Client: My target is RelE, the toxin of a bacterial addiction module: MQLIGLLKLDNFKKKHADARGPLDAWRDDIERSNWIEPQDIKSRYATASFLSDNRIIFNIKGNSYRLVVKVKYQNGLVLIEWIGTHAEYSKQTFTE
My starting minibinder, with 89 residues, is: QNLPMTPKQKKALELYAKNEKAQDAAYEKLKAEGGEGALSEKEFFEALDELQEKFLDEFDEGNIELDFKSDEDAIEYYKEKLAAKRAAQ

Predicted starting complex, target first:
């Protein structure tokens, strides 16, 4: 997959040192993957949540952090829409 | 297997990557500025969210109009965007 929207990821890693390793591993996994449908992701990330409009919520470092992406499967594109703590996620509008 | 990108879509991704470098420079510059006009991180990322949504909406046809020719273009864009948001509040 091609990953875009890295500004938010890099900024979050500056603020949350304990997220750097898990996020680097996640990024490597995304960039090495060739996901063509939601099941491919679910098979790799069993705890991922699937929302409308091809949005996916990943759990990073257990339940510490939530990472929201939008996937364009047709083009192999992953956009980072949001990243934050579990508590911060509960205040967002991604709950569909 | 994912479909190959069109030439317009490839150019749109190249432009997005260039624009993101300019946006990163704008973020660092505006965050370093102090005083009354100091950038809130929340306000910057709200403006960034709008750009990202517009990019996704336009990507399929590859008709991306936003082009930061320099870091200064991005800095001015975000300054104007934030001033407009604050004036509307």
């Amino acid at each position: 997959m091609q990953l875009i929207g890295l500004l938010k990821l890099d900024n979050f890693k500056k603020k949350h040192a304990d997220a750097r390793g898990p996020l680097d591993a996640w990024r490597d996994d995304i960039e090495r993957s060739n996901w063509i449908e939601p099941q491919d992701i679910k098979s790799r990330y069993a705890t991922a949540s699937f929302l409308s409009d091809n949005r996916i919520i990943f759990n990073i470092k257990g339940n510490s952090y939530r990472l929201v992406v939008k996937v364009k499967y047709q083009n192999g594109l992953v956009l980072i829409e949001w990243i934050g703590t579990h508590a911060e996620y509960s205040k967002q509008t991604f709950t569909e | 297997q994912n479909l190959p990108m069109t030439p317009k879509q490839k150019k749109a991704l190249e432009l997005y990557a260039k624009n993101e470098k300019a946006q990163d420079a704008a973020y660092e510059k505006l965050k370093a500025e102090g005083g009354e006009g100091a950038l809130s991180e929340k306000e910057f990322f709200e403006a960034l969210d709008e750009l990202q949504e517009k990019f996704l909406d336009e990507f399929d046809e590859g008709n991306i109009e936003l082009d930061f020719k320099s870091d200064e273009d991005a800095i001015e864009y975000y300054k104007e965007k934030l001033a407009a948001k604050r004036a509307a509040q």
Where does it sit?

Consultant: Against the target's Ile4 to Lys15 stretch and the strands around Lys72, Leu77 and Leu79. All structures and binding changes here are computed by a prediction model, not measured. Each variant is compared with the incumbent, the best design so far.

Client: Binder Leu3 touches target Gln74, Gln9 grazes Asn75, and Leu56 meets Leu79. Should I expect L3V, Q9T and L56A to alter binding?

Consultant: Yes, predicted binding is far worse, with no reliable pose. Alanine may leave target Leu79 uncovered, though any of the three could be responsible.

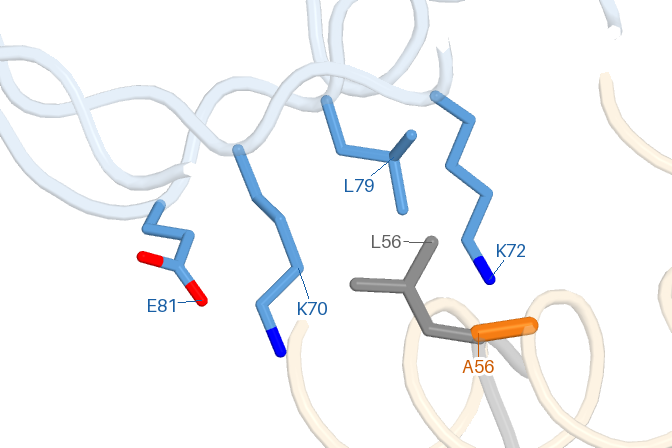
L56A near target Lys72 and Leu79, with the old side chain gray, the new orange and target residues blue. In every panel, a dashed line is a polar contact in that particular model; the description keeps to bonds found in a majority of the models.

Client: Binder Glu41 pairs with target Lys15, Leu48 meets Lys8, and Phe59 covers Lys72, Asn75 and Leu77. Does E41Q, L48A, F59E hold tighter?

Consultant: Seemingly not; its predicted grip loosens drastically, and no pose is trustworthy. Losing a salt bridge and two hydrophobic side chains probably costs too much.

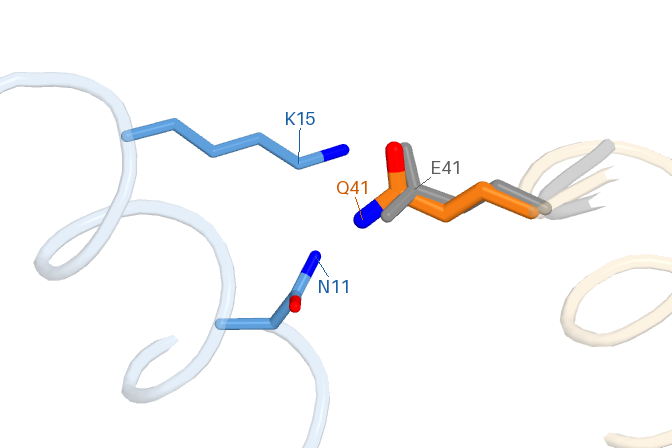
E41Q, overlaid on the incumbent's pose, near target Asn11 and Lys15.

Client: Besides Leu3 at target Gln74, binder Tyr16 lies on Ile4 and Gly5, and Glu20 hydrogen-bonds to the Leu6 and Leu7 backbone. Would L3M, Y16R and E20L hold more firmly?

Consultant: No, far less firmly in the model, which cannot place it reliably. Leucine's side chain cannot make those hydrogen bonds, which may contribute.

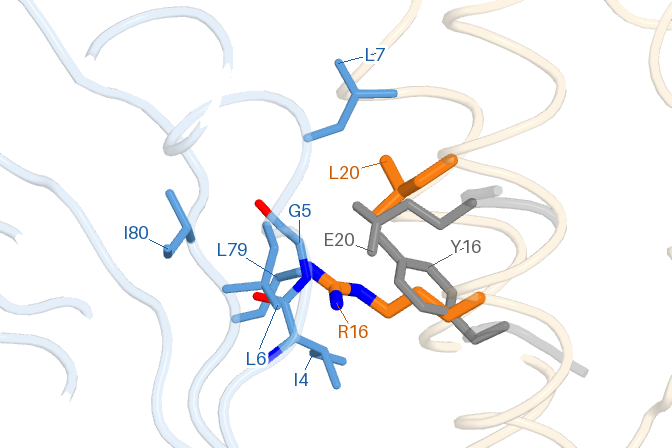
E20L and Y16R, overlaid on the incumbent's pose, near target Ile4 through Leu7.

Client: Binder Tyr27 hydrogen-bonds to target Asn11, while Tyr16 and Phe59 cover Ile4 and Leu77. What's the verdict on Y16H, Y27G and F59H?

Consultant: Unfavorable: weaker predicted binding. Gly27 loses contact, His16 keeps only target Ile4, and His59 only Asn75. Reduced aromatic coverage is a likely cause.

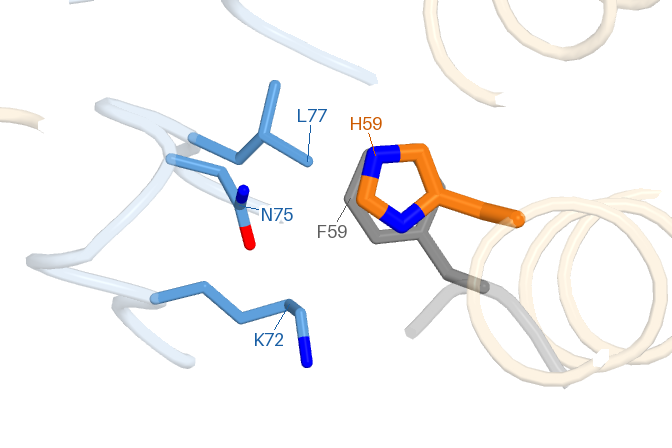
F59H beside target Lys72, Asn75 and Leu77.

Client: Binder Asn2 bonds to the backbone of target Trp35 and Tyr73, Gln23 grazes Leu7, and Gln52 meets Leu79. Say whether N2K, Q23A and Q52E raise binding.

Consultant: They don't; predicted binding is flat. Ala23 makes no contact, Lys2 bonds to target Asn34, and Glu52 pairs with Lys8, perhaps offsetting the losses.

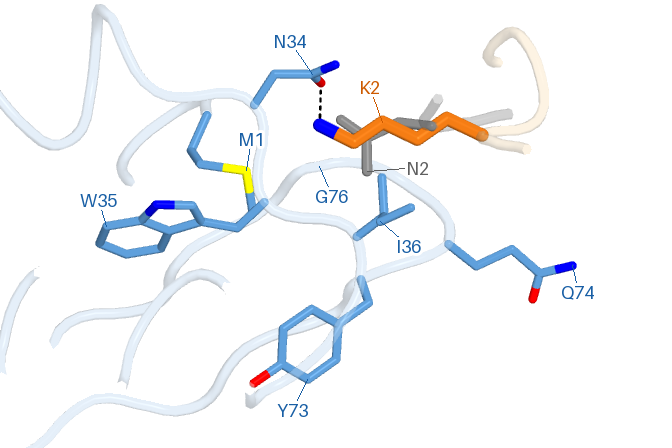
N2K near target Asn34, Trp35 and Tyr73.

Client: Binder Gln9, Tyr16 and Leu56 adjoin target Asn75, Ile4 and Leu79, respectively. Do Q9Y, Y16A and L56Y improve or worsen binding?

Consultant: They worsen predicted binding severely, leaving no dependable pose. Stripping Tyr16's ring may hurt, but either new tyrosine could also fit poorly.

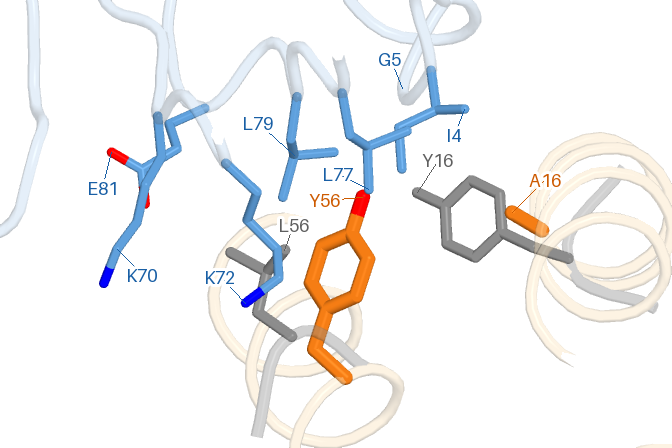
L56Y and Y16A, overlaid on the incumbent's pose, near target Ile4 and Leu79.

Client: Binder Ala17 has no steady partner, Asp24 skims target Leu7, and Leu56 meets Leu79. Should A17K, D24N and L56W leave binding intact or change it?

Consultant: Change it, for the better, the model says; this becomes the incumbent. Trp56 spreads across target Ile4, Lys70, Val71, Lys72, Leu77 and Leu79. Lys17 bonds to Gln2 and rests on Ile4, while Asn24 meets Leu7. Tryptophan's broad ring plausibly suits the leucines and lysine stems, though the credit is shared.

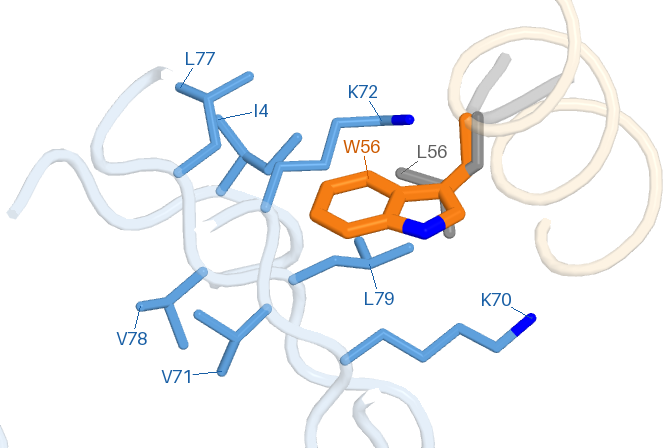
L56W among target Ile4, Lys70, Lys72, Leu77 and Leu79.

Client: Binder Leu13 touches target Leu77, Glu20 bonds to Gly5's backbone, and Phe44 meets Leu7. Does L13F, E20Y, F44M grip more tightly?

Consultant: Seemingly not; the modelled grip loosens. Phe13 shifts to target Gln2 and Ile4, Tyr20 lies on Gly5 and Leu7 without the hydrogen bond, and Met44 disengages. The added rings apparently cannot compensate.

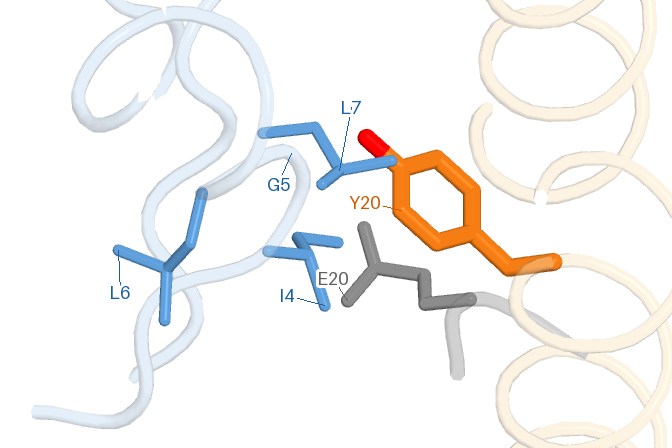
E20Y beside target Ile4 through Leu7.

Client: Binder Glu58, Asn63 and Glu80 have no steady target contacts. Would E58Q, N63D and E80K give a firmer hold?

Consultant: No, the predicted hold is about the same, presumably because the replacements also stay clear of the target.

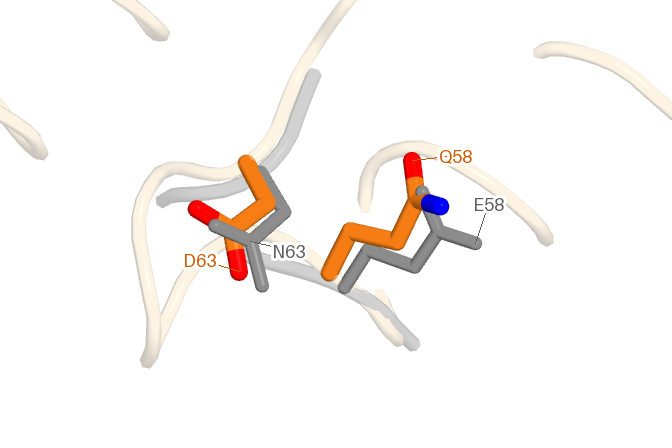
E58Q and N63D, with no target residue close enough to draw.

Client: Binder Leu3 touches target Gln74, Phe45 spans Leu7, Lys8 and Asn11, and Leu48 meets Lys8. What's the verdict on L3W, F45Y and L48I?

Consultant: Indifferent: no real predicted change. Trp3 reaches target Met1, Asn34 and Ile36, Tyr45 bonds to Asn11, and Ile48 covers Leu7 and Lys8. Lost hydrogen bonds from binder Asn2 and Glu20 may cancel any gain.

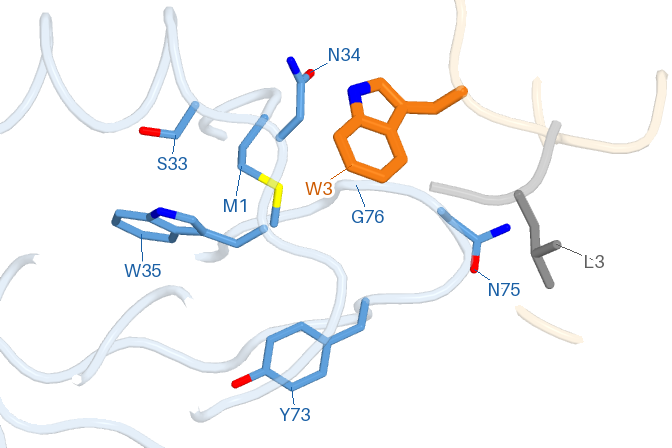
L3W near target Met1, Asn34 and Asn75, with the old binder overlaid on the new pose.

Client: Binder Lys17 bonds to target Gln2, while Trp56 and Phe59 cover the strands around Leu77. Say whether K17W, W56E and F59W raise binding.

Consultant: They don't; predicted binding drops sharply. Trp17 only grazes the target, and Trp59 keeps phenylalanine's partners. Glu56 forms salt bridges with target Lys70 and Lys72 but abandons Ile4 and Leu77, suggesting charge pairing cannot replace packing here.

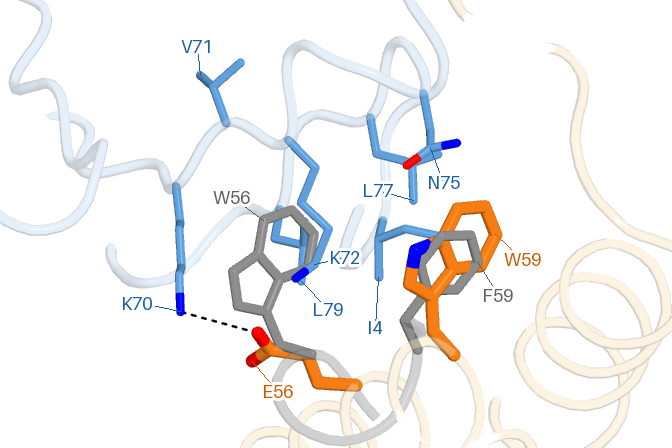
W56E and F59W near target Lys70, Lys72 and Leu77.

Client: Binder Glu28 pairs with target Lys14, and Leu39 has no steady partner. Do E28K and L39I improve or worsen binding?

Consultant: They improve predicted binding, giving a new incumbent. Yet Lys28 faces target Lys14's like charge, and Ile39 makes no contact. Binder Gln52 gains a bond to target Ile80's backbone, but the contacts don't really explain the result.

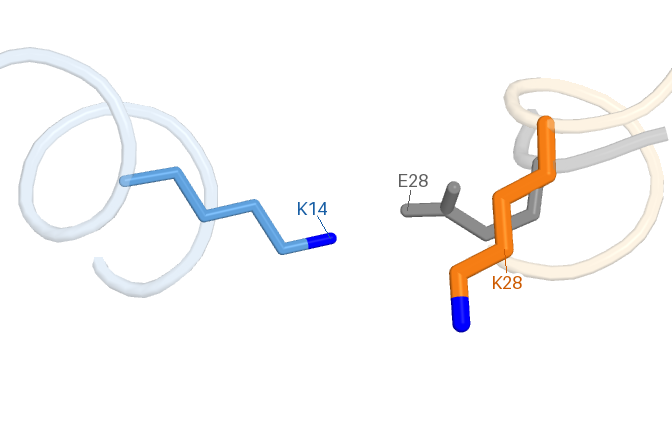
E28K beside target Lys14.

Client: Binder Lys17 touches target Gln2 and Ile4, Phe45 covers Leu7, and Trp56 spans the strands. Should I expect K17A, F45D and W56I to shift binding?

Consultant: Yes, much for the worse in the prediction. Ala17 and Asp45 lose contact, and Ile56 reaches only target Leu79. Uncovering both hydrophobic patches is the likely cost.

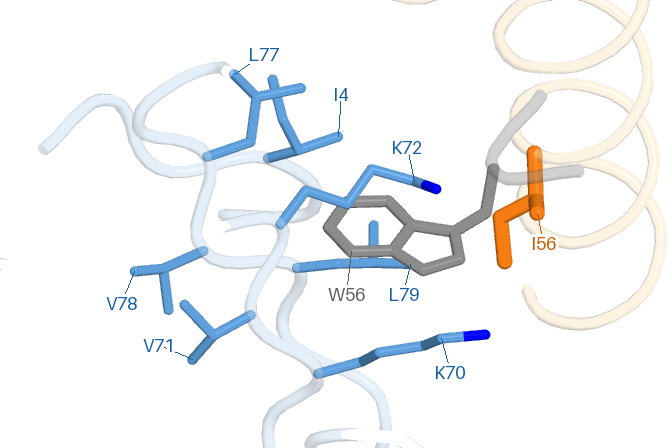
W56I near target Lys72, Leu77 and Leu79.

Client: Binder Leu3 now touches target Asn75 and Gly76, Pro4 skims Gln74 and Asn75, and Lys28 faces Lys14. Does L3F, P4R, K28W hold tighter?

Consultant: Seemingly yes, by prediction, so it becomes the incumbent. Phe3 disengages, but Arg4 hydrogen-bonds to target Asn34, Trp35, Tyr73 and Asn75. Trp28 covers Leu7, Asn11 and Lys14, replacing likely repulsion with packing. Either could contribute.

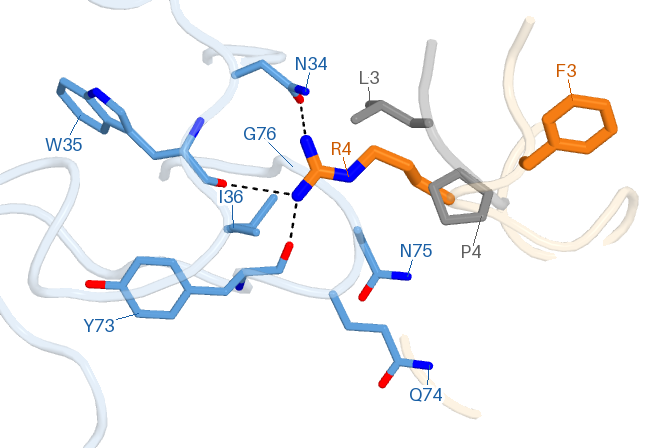
P4R and L3F near target Asn34, Trp35, Tyr73 and Asn75.

Client: Binder Arg4 makes those bonds, Lys17 meets target Gln2, and Trp56 covers the strands. Would R4P, K17A and W56I hold more firmly?

Consultant: No, far less firmly, as computed. Pro4 merely brushes the target, Ala17 loses contact, and Ile56 keeps only target Leu79. This again suggests the Lys17 and Trp56 pair matters.

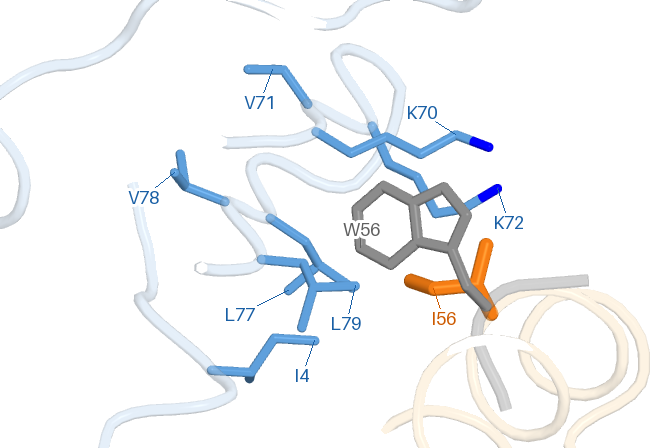
W56I against target Ile4, Leu77 and Leu79.

Client: Binder Arg4 bonds around target Asn34 and Tyr73, Asn24 meets Leu7, and Gln52 meets Leu79. What's the verdict on R4E, N24A and Q52E?

Consultant: Indifferent: predicted binding holds steady. Glu4 makes backbone bonds with target Gln74 and Asn75, Ala24 grazes Leu7, and Glu52 adds a salt bridge to Lys8. Arginine's side-chain bonds therefore look replaceable.

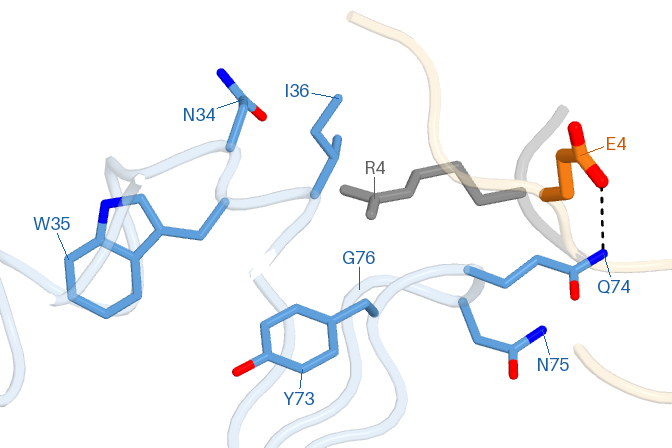
R4E near target Asn34, Gln74 and Asn75.

Client: Which design comes out best?

Consultant: The one carrying L3F, P4R, A17K, D24N, E28W, L39I and L56W, predicted to bind far better than the start: QNFRMTPKQKKALELYKKNEKAQNAAYWKLKAEGGEGAISEKEFFEALDELQEKFWDEFDEGNIELDFKSDEDAIEYYKEKLAAKRAAQ

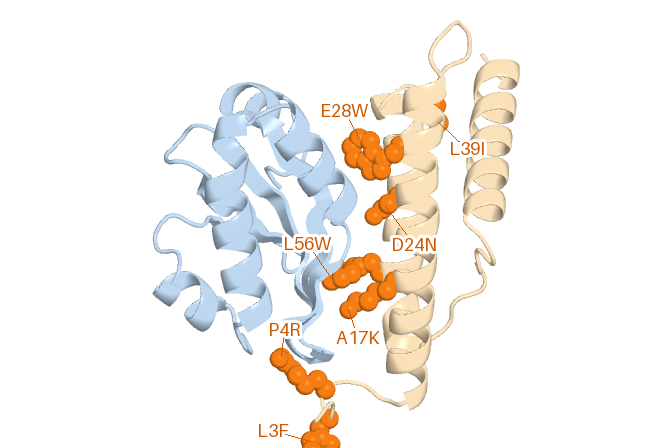
The final complex, target pale blue and binder pale orange, with changed side chains as orange spheres.

Client: What does this target want from a binder?

Consultant: The predictions favor covering two hydrophobic patches, although grouped changes blur individual credit. Over target Ile4, Leu77 and Leu79, they favor binder Trp56, flanked by aromatic Tyr16 and Phe59, with Lys17 reaching target Gln2. Around target Leu7 and Asn11, they favor aromatics at binder positions 27, 28, 44 and 45. The best design also keeps Glu20 bonded to the target's backbone, and Glu41, Asp49 and Asp60 paired with target Lys15, Lys8 and Lys72.

Binder positions 2 to 4, 24 and 52 look more flexible. The predictions argue against small or charged replacements for Tyr16, Phe45, Trp56 and Phe59, and against bulky, less polar replacements for Glu20. Bulk alone is no guarantee: the variant with tyrosine at 56 fares badly too.